# Fitting a nanobody to an SCP2 domain

The target, an SCP2 domain-containing protein from Alphaproteobacteria, presents methionine-rich helices bordered by aspartates and a lysine. A binder must cover flexible, oily side chains without stranding nearby charges away from water. No design here has been made or assayed; all structures and outcomes are computed.

Target: MSELLDQALAGLNEKLGGGGFDGSAKFAIADVGAIVLDSDGARISDDEADVTMTADADTFTQIFSGELNPTGAFMSGKLTIDGDMGIAMKLASVLA

Starting nanobody: QVQLQESGGGLVQAGGSLKLSCTASGLTFGIDTMGWFRQIARKKREFVASIRVSDGSTNYLDSVKGRFIISRDDAKNTLYLQMNSLKPEDTAVYYCFSAVYLSEYDKYDEEIYWGQGTQVTVSS

Folding the sequences together gives this model.
């Protein structure tokens, strides 16, 4: 199990306060794995979601640590978004 | 370039209503999504609502669900936010955003544009 996936999962669950997310989102971390977030919370999974956000491990590490704004990552091309852009924007607000 | 112009902000009593507008202009290969963020004083910007142009599906910040209604008039290329049952904690600068396609060939070639914001003040 990747240390990055474990750290990301813990960080996401902390930001959510142990609750779920209204909608479903996937964080696809290049060469590492994927995390799905839905009404049940965050888990390691490659299941389909309403939006998939793709980036390399370094970018997601910076996002989950708060060092990189997710919207800025998208605008600079470090993060790609496939699916419901509104869910991605809502999620970026939570992670910021 | 895409330009966004917000209007409709102002001062309103708690429990009152206000309707914000945002008109998009400029060259684009289409709009993916429009929506609203707000900046509460001394806090990070937070997502308020969005509407997806292709199918009209909406997303809301949980604390505004049932009070705020986002809608869009395709003919006028104008986004609206109907804000009902306003509370002092809704006081913020409200920013319109639009995610637009920059190319007819690459749907992942998008950019997000922001308005300059409109102030909403809810007095107790």
């Amino acid at each position: 199990m990747s240390e990055l996936l474990d750290q990301a999962l813990a960080g996401l669950n902390e930001k959510l306060g142990g609750g779920g997310f209204d909608g479903s989102a996937k964080f696809a971390i290049a060469d590492v794995g994927a995390i799905v977030l839905d009404s049940d919370g965050a888990r390691i999974s490659d299941d389909e979601a309403d939006v998939t956000m793709t980036a390399d491990a370094d970018t997601f590490t910076q996002i989950f640590s708060g060092e990189l704004n997710p919207t800025g990552a998208f605008m600079s091309g470090k993060l790609t978004i496939d699916g419901d852009m509104g869910i991605a924007m809502k999620l970026a607000s939570v992670l910021a | 370039q895409v330009q966004l112009q917000e209007s409709g902000g102002g001062l309103v009593q708690a429990g009152g209503s206000l309707k914000l507008s945002c008109t998009a202009s400029g060259l684009t290969f289409g709009i993916d999504t429009m929506g609203w963020f707000r900046q509460i004083a001394r806090k990070k910007r937070e997502f308020v609502a969005s509407i997806r142009v292709s199918d009209g599906s909406t997303n809301y910040l949980d604390s505004v669900k049932g009070r705020f209604i986002i809608s869009r008039d395709d003919a006028k290329n104008t986004l609206y936010l109907q804000m009902n049952s306003l509370k002092p904690e809704d006081t913020a600068v409200y920013y319109c955003f639009s995610a637009v396609y920059l190319s007819e060939y690459d749907k992942y070639d998008e950019e997000i544009y922001w308005g300059q914001g409109t102030q909403v003040t809810v007095s107790s």

Numbering is sequential along each chain, without an antibody scheme. Each trial changes the nanobody that is best so far, the incumbent.

## Trial 1: aspartate 32 to methionine, serine 50 to leucine

Binder Asp32 (CDR1) grazes target Met85, and Ser50 (CDR2) grazes target Gly86. The changes greatly weaken predicted binding. The nanobody shifts, placing Met32 against target Ser76 and Leu50 against target Phe74. Leucine may be too large for serine's original place.

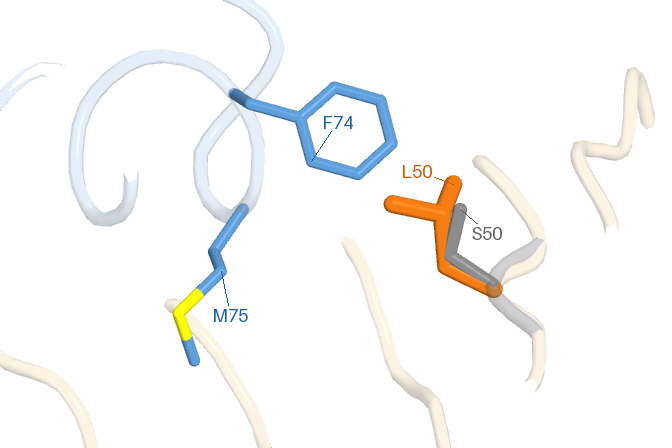
Serine 50 to leucine, superposed near target Phe74 and Met75, with old side chains gray, new ones orange and target residues blue. Throughout, dashed lines are the polar contacts of just the one model drawn; the description keeps to bonds found in a majority of the models.

## Trial 2: threonine 33 to serine, arginine 52 to asparagine, phenylalanine 97 to lysine

Binder Thr33 (CDR1) rests on target Met85, Arg52 (CDR2) brushes target Gly83 and Asp84, and Phe97 (CDR3) meets target Met89. Once these changes are introduced, predicted binding becomes far weaker. No reliable arrangement emerges; burying lysine's charge against methionine is a plausible cost.

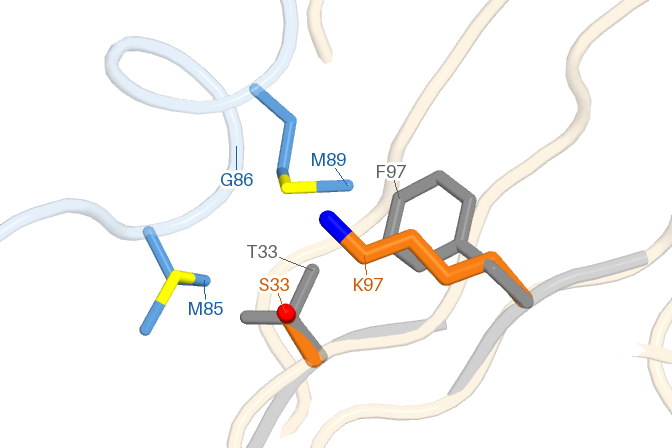
Phenylalanine 97 to lysine and threonine 33 to serine, superposed near target Met85, Gly86 and Met89.

## Trial 3: glutamate 111 to glutamine, isoleucine 112 to leucine

In CDR3, Glu111 lies against target Met75, and Ile112 against target Phe74, Met75 and Met89. Predicted binding is enhanced by the pair, which is carried forward.

Gln111 keeps its packing and adds a hydrogen bond to the target's Met75 backbone; its amide can donate where a carboxylate cannot. Leu112 retains isoleucine's partners and reaches target Thr71, perhaps because it branches farther out. Binder Ala99 also gains contact with target Met85. Either change could drive the gain.

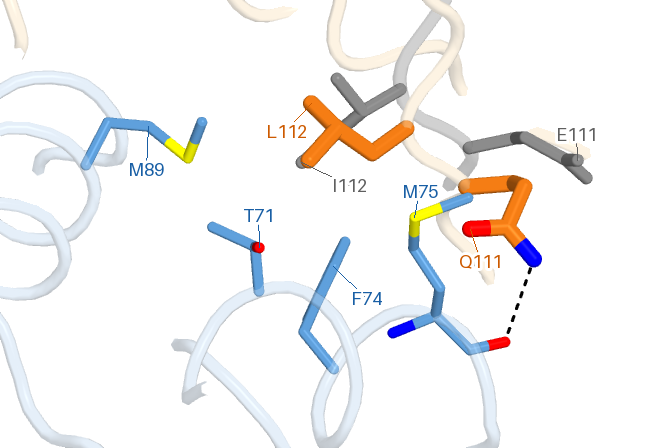
Isoleucine 112 to leucine and glutamate 111 to glutamine, with target Thr71, Phe74, Met75 and Met89.

## Trial 4: serine 50 to tyrosine, phenylalanine 97 to isoleucine

Binder Ser50 skims target Gly86, while Phe97 covers target Met89. Bearing these substitutions, the nanobody is predicted to bind much less strongly. Its placement is uncertain. Tyrosine may crowd the glycine, and isoleucine lacks the aromatic face that suits methionine's sulfur.

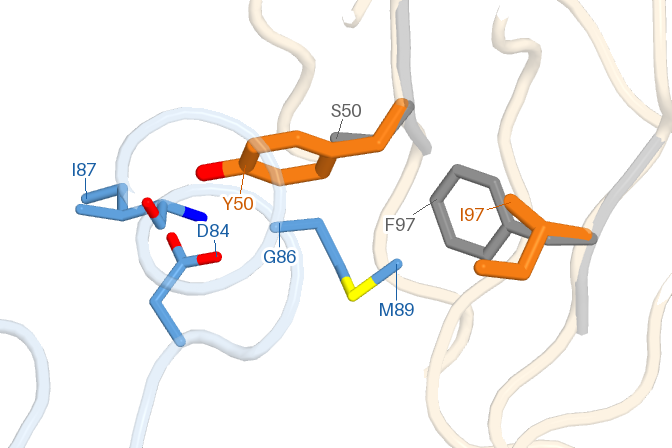
Serine 50 to tyrosine and phenylalanine 97 to isoleucine, superposed near target Asp84, Gly86, Ile87 and Met89.

## Trial 5: phenylalanine 97 to alanine, tyrosine 108 to asparagine, glutamine 111 to glutamate

These CDR3 residues contact target Met89, Asp82 and Met75, respectively. The changes sharply weaken predicted binding. In a new orientation, Ala97 meets target Met75, Asn108 forms a backbone hydrogen bond with target Asn69, and Glu111 has no lasting partner. Removing two rings probably undermines the original fit.

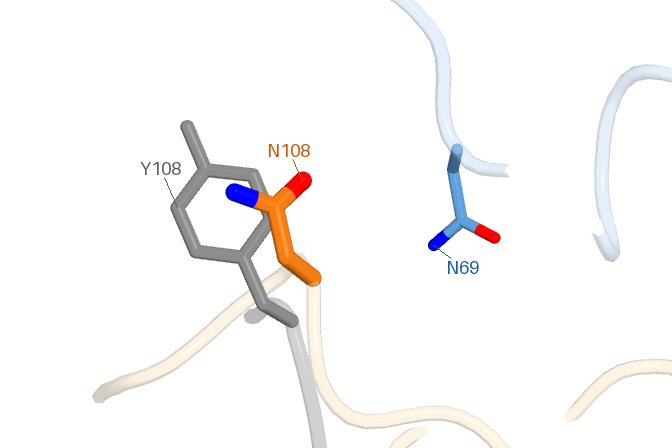
Tyrosine 108 to asparagine, superposed near target Asn69.

## Trial 6: glutamate 110 to glutamine, glutamine 111 to glutamate

Binder Glu110 (CDR3) brushes target Phe74 and Met85; Gln111 hydrogen-bonds to the target's Met75 backbone. With the charge moved one position, the nanobody becomes a weaker binder in prediction.

Gln110 remains marginal, while Glu111 keeps its packing but loses the hydrogen bond. That loss is the likely cause, despite a new bond from binder Asn59 to target Asp84.

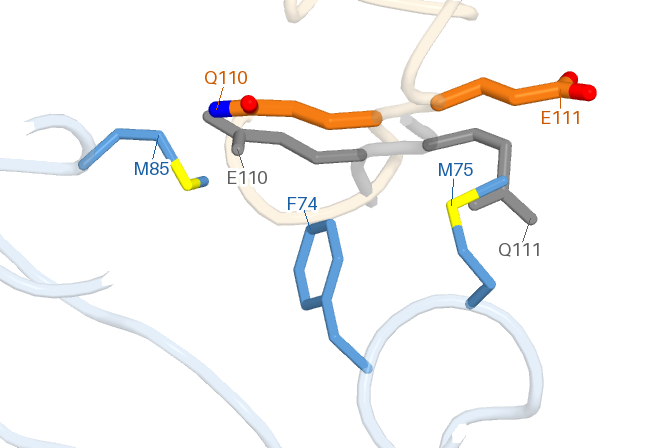
Glutamine 111 to glutamate and glutamate 110 to glutamine, with target Phe74, Met75 and Met85.

## Trial 7: threonine 33 to valine, arginine 52 to asparagine, asparagine 59 to glutamine

Binder Thr33 touches target Met85. In CDR2, Arg52 skirts target Gly83 and Asp84, and Asn59 skirts target Asp84, Gly86 and Ile87. Predicted binding is greatly diminished. No dependable complex results, and the contacts do not explain why.

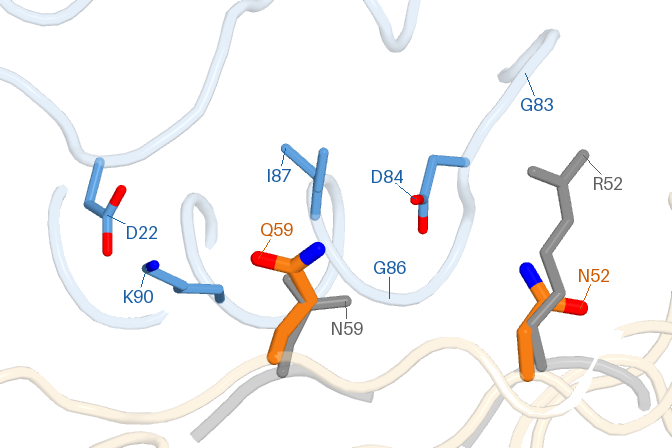
Asparagine 59 to glutamine and arginine 52 to asparagine, near target Gly83, Asp84, Gly86 and Ile87.

## Trial 8: serine 50 to arginine, glutamate 110 to alanine

Binder Ser50 lightly contacts target Gly86, as Glu110 does target Phe74 and Met85. Bearing both changes, the nanobody is expected to bind far less strongly.

Arg50 forms a salt bridge with target Asp84 and lies over Gly86 and Ile87. Ala110 meets target Met85, and binder Asn59 gains hydrogen bonds. However, binder Phe47 leaves target Met89, Gln111 loses its hydrogen bond, and Leu112 leaves target Thr71. Arginine may be prying the helical contacts apart.

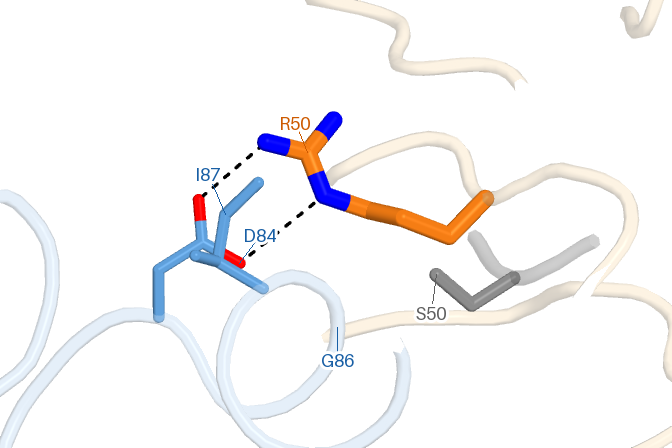
Serine 50 to arginine, with target Asp84, Gly86 and Ile87.

## Trial 9: arginine 52 to histidine, asparagine 59 to tyrosine, phenylalanine 97 to methionine

Binder Arg52 and Asn59 graze the region around target Asp84, and Phe97 sits on target Met89. The changes severely weaken modelled binding, leaving no credible placement. Flexible methionine may replace a rigid ring poorly, though the CDR2 changes could also contribute.

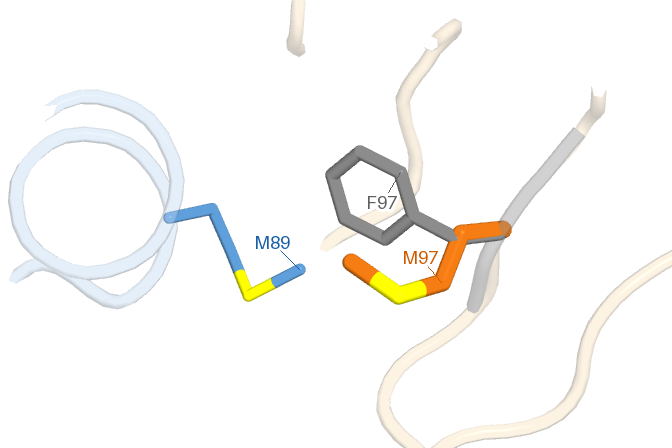
Phenylalanine 97 to methionine, superposed near target Met89.

## Trial 10: serine 50 to aspartate, leucine 112 to phenylalanine

Binder Ser50 borders target Gly86; Leu112 nestles among target Thr71, Phe74, Met75 and Met89. Once both change, the nanobody becomes a much weaker predicted binder, with its orientation unresolved. Aspartate may crowd the glycine or repel target Asp84, and phenylalanine may overfill leucine's space.

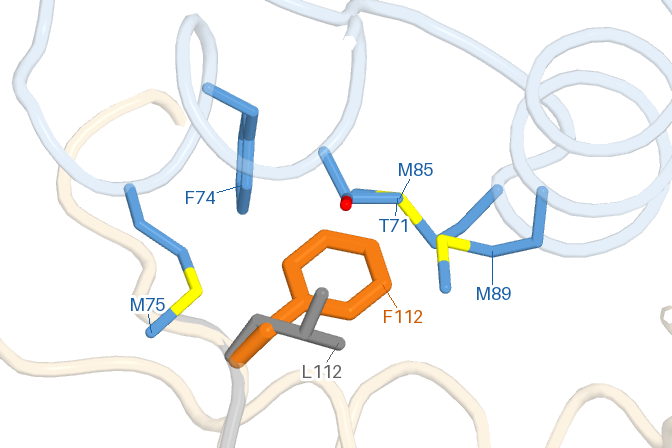
Leucine 112 to phenylalanine, superposed near target Thr71, Phe74, Met75 and Met89.

## Trial 11: phenylalanine 97 to alanine, aspartate 106 to asparagine, glutamine 111 to glutamate

Binder Phe97 and Gln111 engage target Met89 and Met75, respectively; Asp106 (CDR3) has no persistent contact. Predicted binding is heavily diminished. The nanobody reorients, with Ala97 on target Met75, Glu111 grazing target Met89 and Asn106 still free. The resemblance to trial 5 implicates their two shared changes.

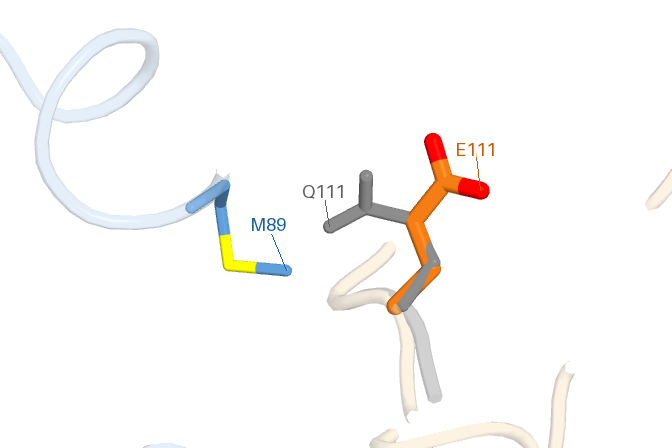
Glutamine 111 to glutamate, superposed near target Met89.

## Trial 12: serine 50 to leucine, alanine 99 to phenylalanine, glutamine 111 to tryptophan

Binder Ser50 grazes target Gly86, Ala99 (CDR3) abuts target Met85, and Gln111 bonds to target Met75. Bearing these larger residues, the nanobody is predicted to bind far less strongly. No convincing complex forms, plausibly through crowding.

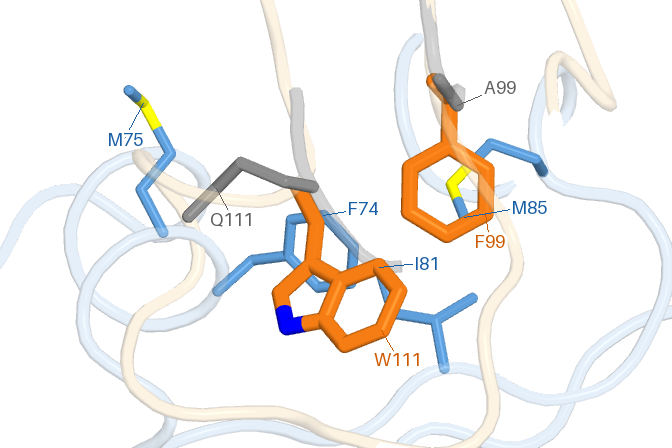
Alanine 99 to phenylalanine and glutamine 111 to tryptophan, superposed near target Phe74, Met75, Ile81 and Met85.

## Trial 13: arginine 52 to tyrosine, leucine 112 to serine

Binder Arg52 skims target Gly83 and Asp84, while Leu112 fills the patch around target Phe74. The pair greatly weakens computed binding and leaves the geometry uncertain. Small, polar serine probably cannot cover that oily surface.

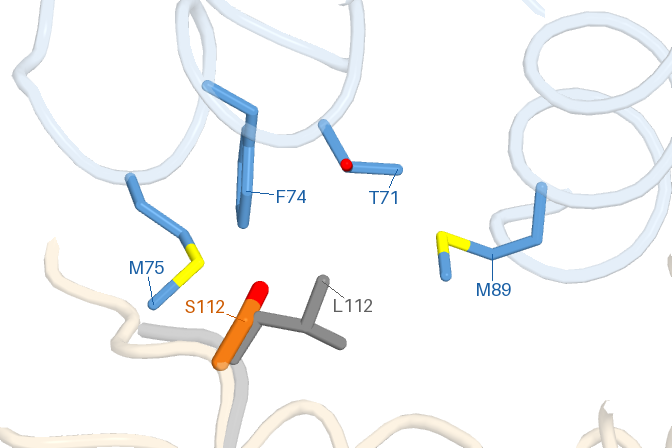
Leucine 112 to serine, superposed near target Thr71, Phe74, Met75 and Met89.

## Trial 14: serine 50 to glutamine, phenylalanine 97 to leucine, glutamate 110 to tyrosine

Binder Ser50 brushes target Gly86, Phe97 covers target Met89, and Glu110 brushes target Phe74 and Met85. Once these are replaced, expected binding becomes far weaker, without a trustworthy placement. Added bulk and the lost ring are both suspects.

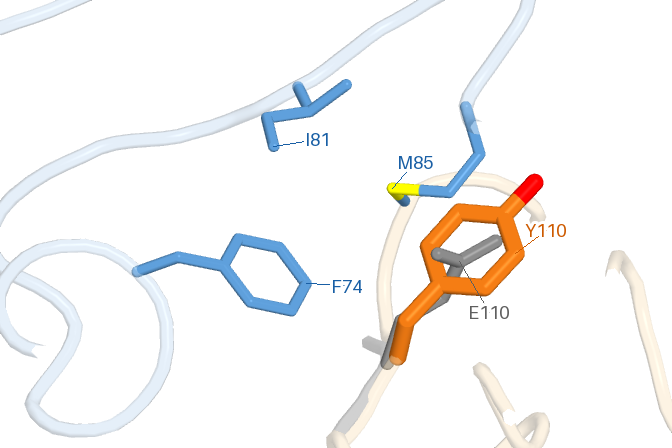
Glutamate 110 to tyrosine, superposed near target Phe74, Ile81 and Met85.

## Trial 15: arginine 52 to asparagine, asparagine 59 to histidine, tyrosine 108 to lysine

Binder Arg52 and Asn59 make glancing contacts around target Asp84, and Tyr108 leans on target Asp82. Predicted binding is enhanced, and this variant becomes the incumbent.

His59 hydrogen-bonds to target Asp84 and fits against it, Gly86 and Ile87. Lys108 keeps contact with target Asp82 and adds a salt bridge. Both plausibly help by complementing the acidic edge, though neither is tested alone. Asn52 makes no stable contact, and its presence here suggests that the other changes drove the losses in trials 2 and 7.

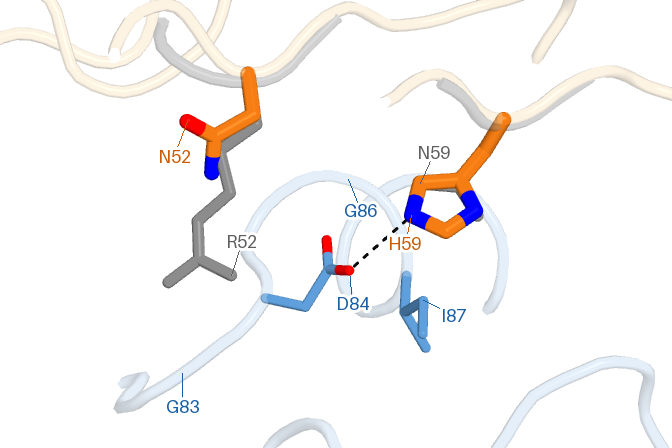
Asparagine 59 to histidine and arginine 52 to asparagine, with target Gly83, Asp84, Gly86 and Ile87.

## Trial 16: histidine 59 to arginine, phenylalanine 97 to valine

Binder His59 bonds to target Asp84, and Phe97 rests on target Met89. Bearing both substitutions, the nanobody is predicted to bind much less strongly. It sits differently: Arg59 touches target Ser76 and hydrogen-bonds to its backbone, while Val97 meets target Met75. Losing either original contact could explain the shift.

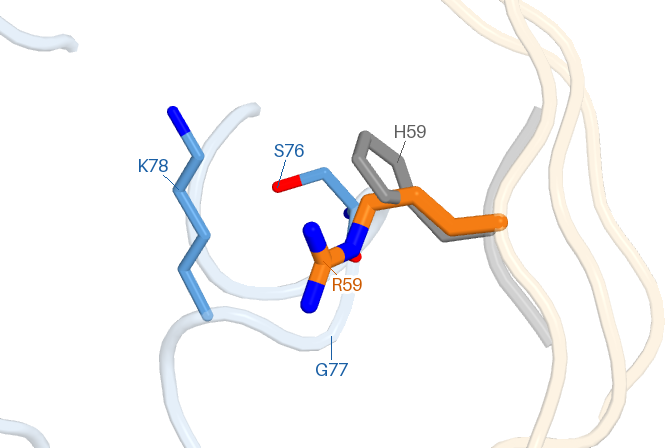
Histidine 59 to arginine, superposed near target Ser76, Gly77 and Lys78.

## The final design

The best design comes from trial 15 and carries Asn52, His59, Lys108, Gln111 and Leu112. Its interface is confidently modelled, and its predicted binding exceeds that of the start.

Final nanobody: QVQLQESGGGLVQAGGSLKLSCTASGLTFGIDTMGWFRQIARKKREFVASINVSDGSTHYLDSVKGRFIISRDDAKNTLYLQMNSLKPEDTAVYYCFSAVYLSEYDKKDEQLYWGQGTQVTVSS

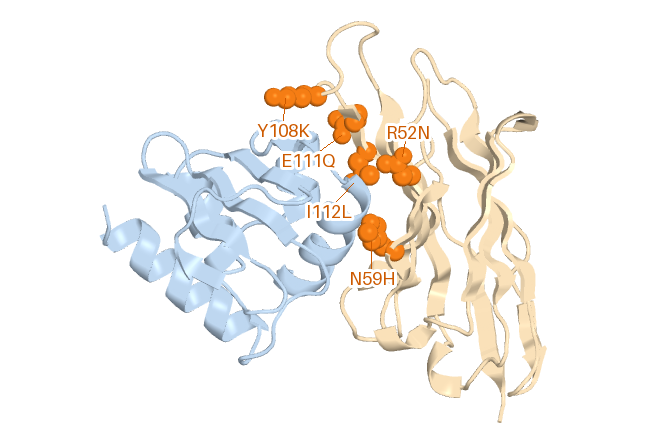
The final complex, with target pale blue, binder pale orange and changed side chains as orange spheres.

## What this target wants

The predictions favor aromatic cover for target Met89, supplied by binder Phe97 and framework residues Phe37, Phe47 and Trp114. They favor leucine at binder position 112, against target Phe74 and Met75, and a neutral hydrogen-bond donor at 111. Compact Thr33 and Ala99 adjoin target Met85.

At the acidic edge, they favor binder His59 facing target Asp84 and Lys108 facing target Asp82. The framework adds hydrogen bonds from Lys44, Phe47 and Tyr60 to target Ala96, Ser93 and Lys90, respectively, and a salt bridge from Lys65 to target Asp22.

The predictions argue against enlarging binder Ser50 or replacing Phe97: every such variant fares far worse, although always alongside other changes. They also discourage glutamate at 111, serine or phenylalanine at 112, and new polar contacts gained at the expense of helical packing.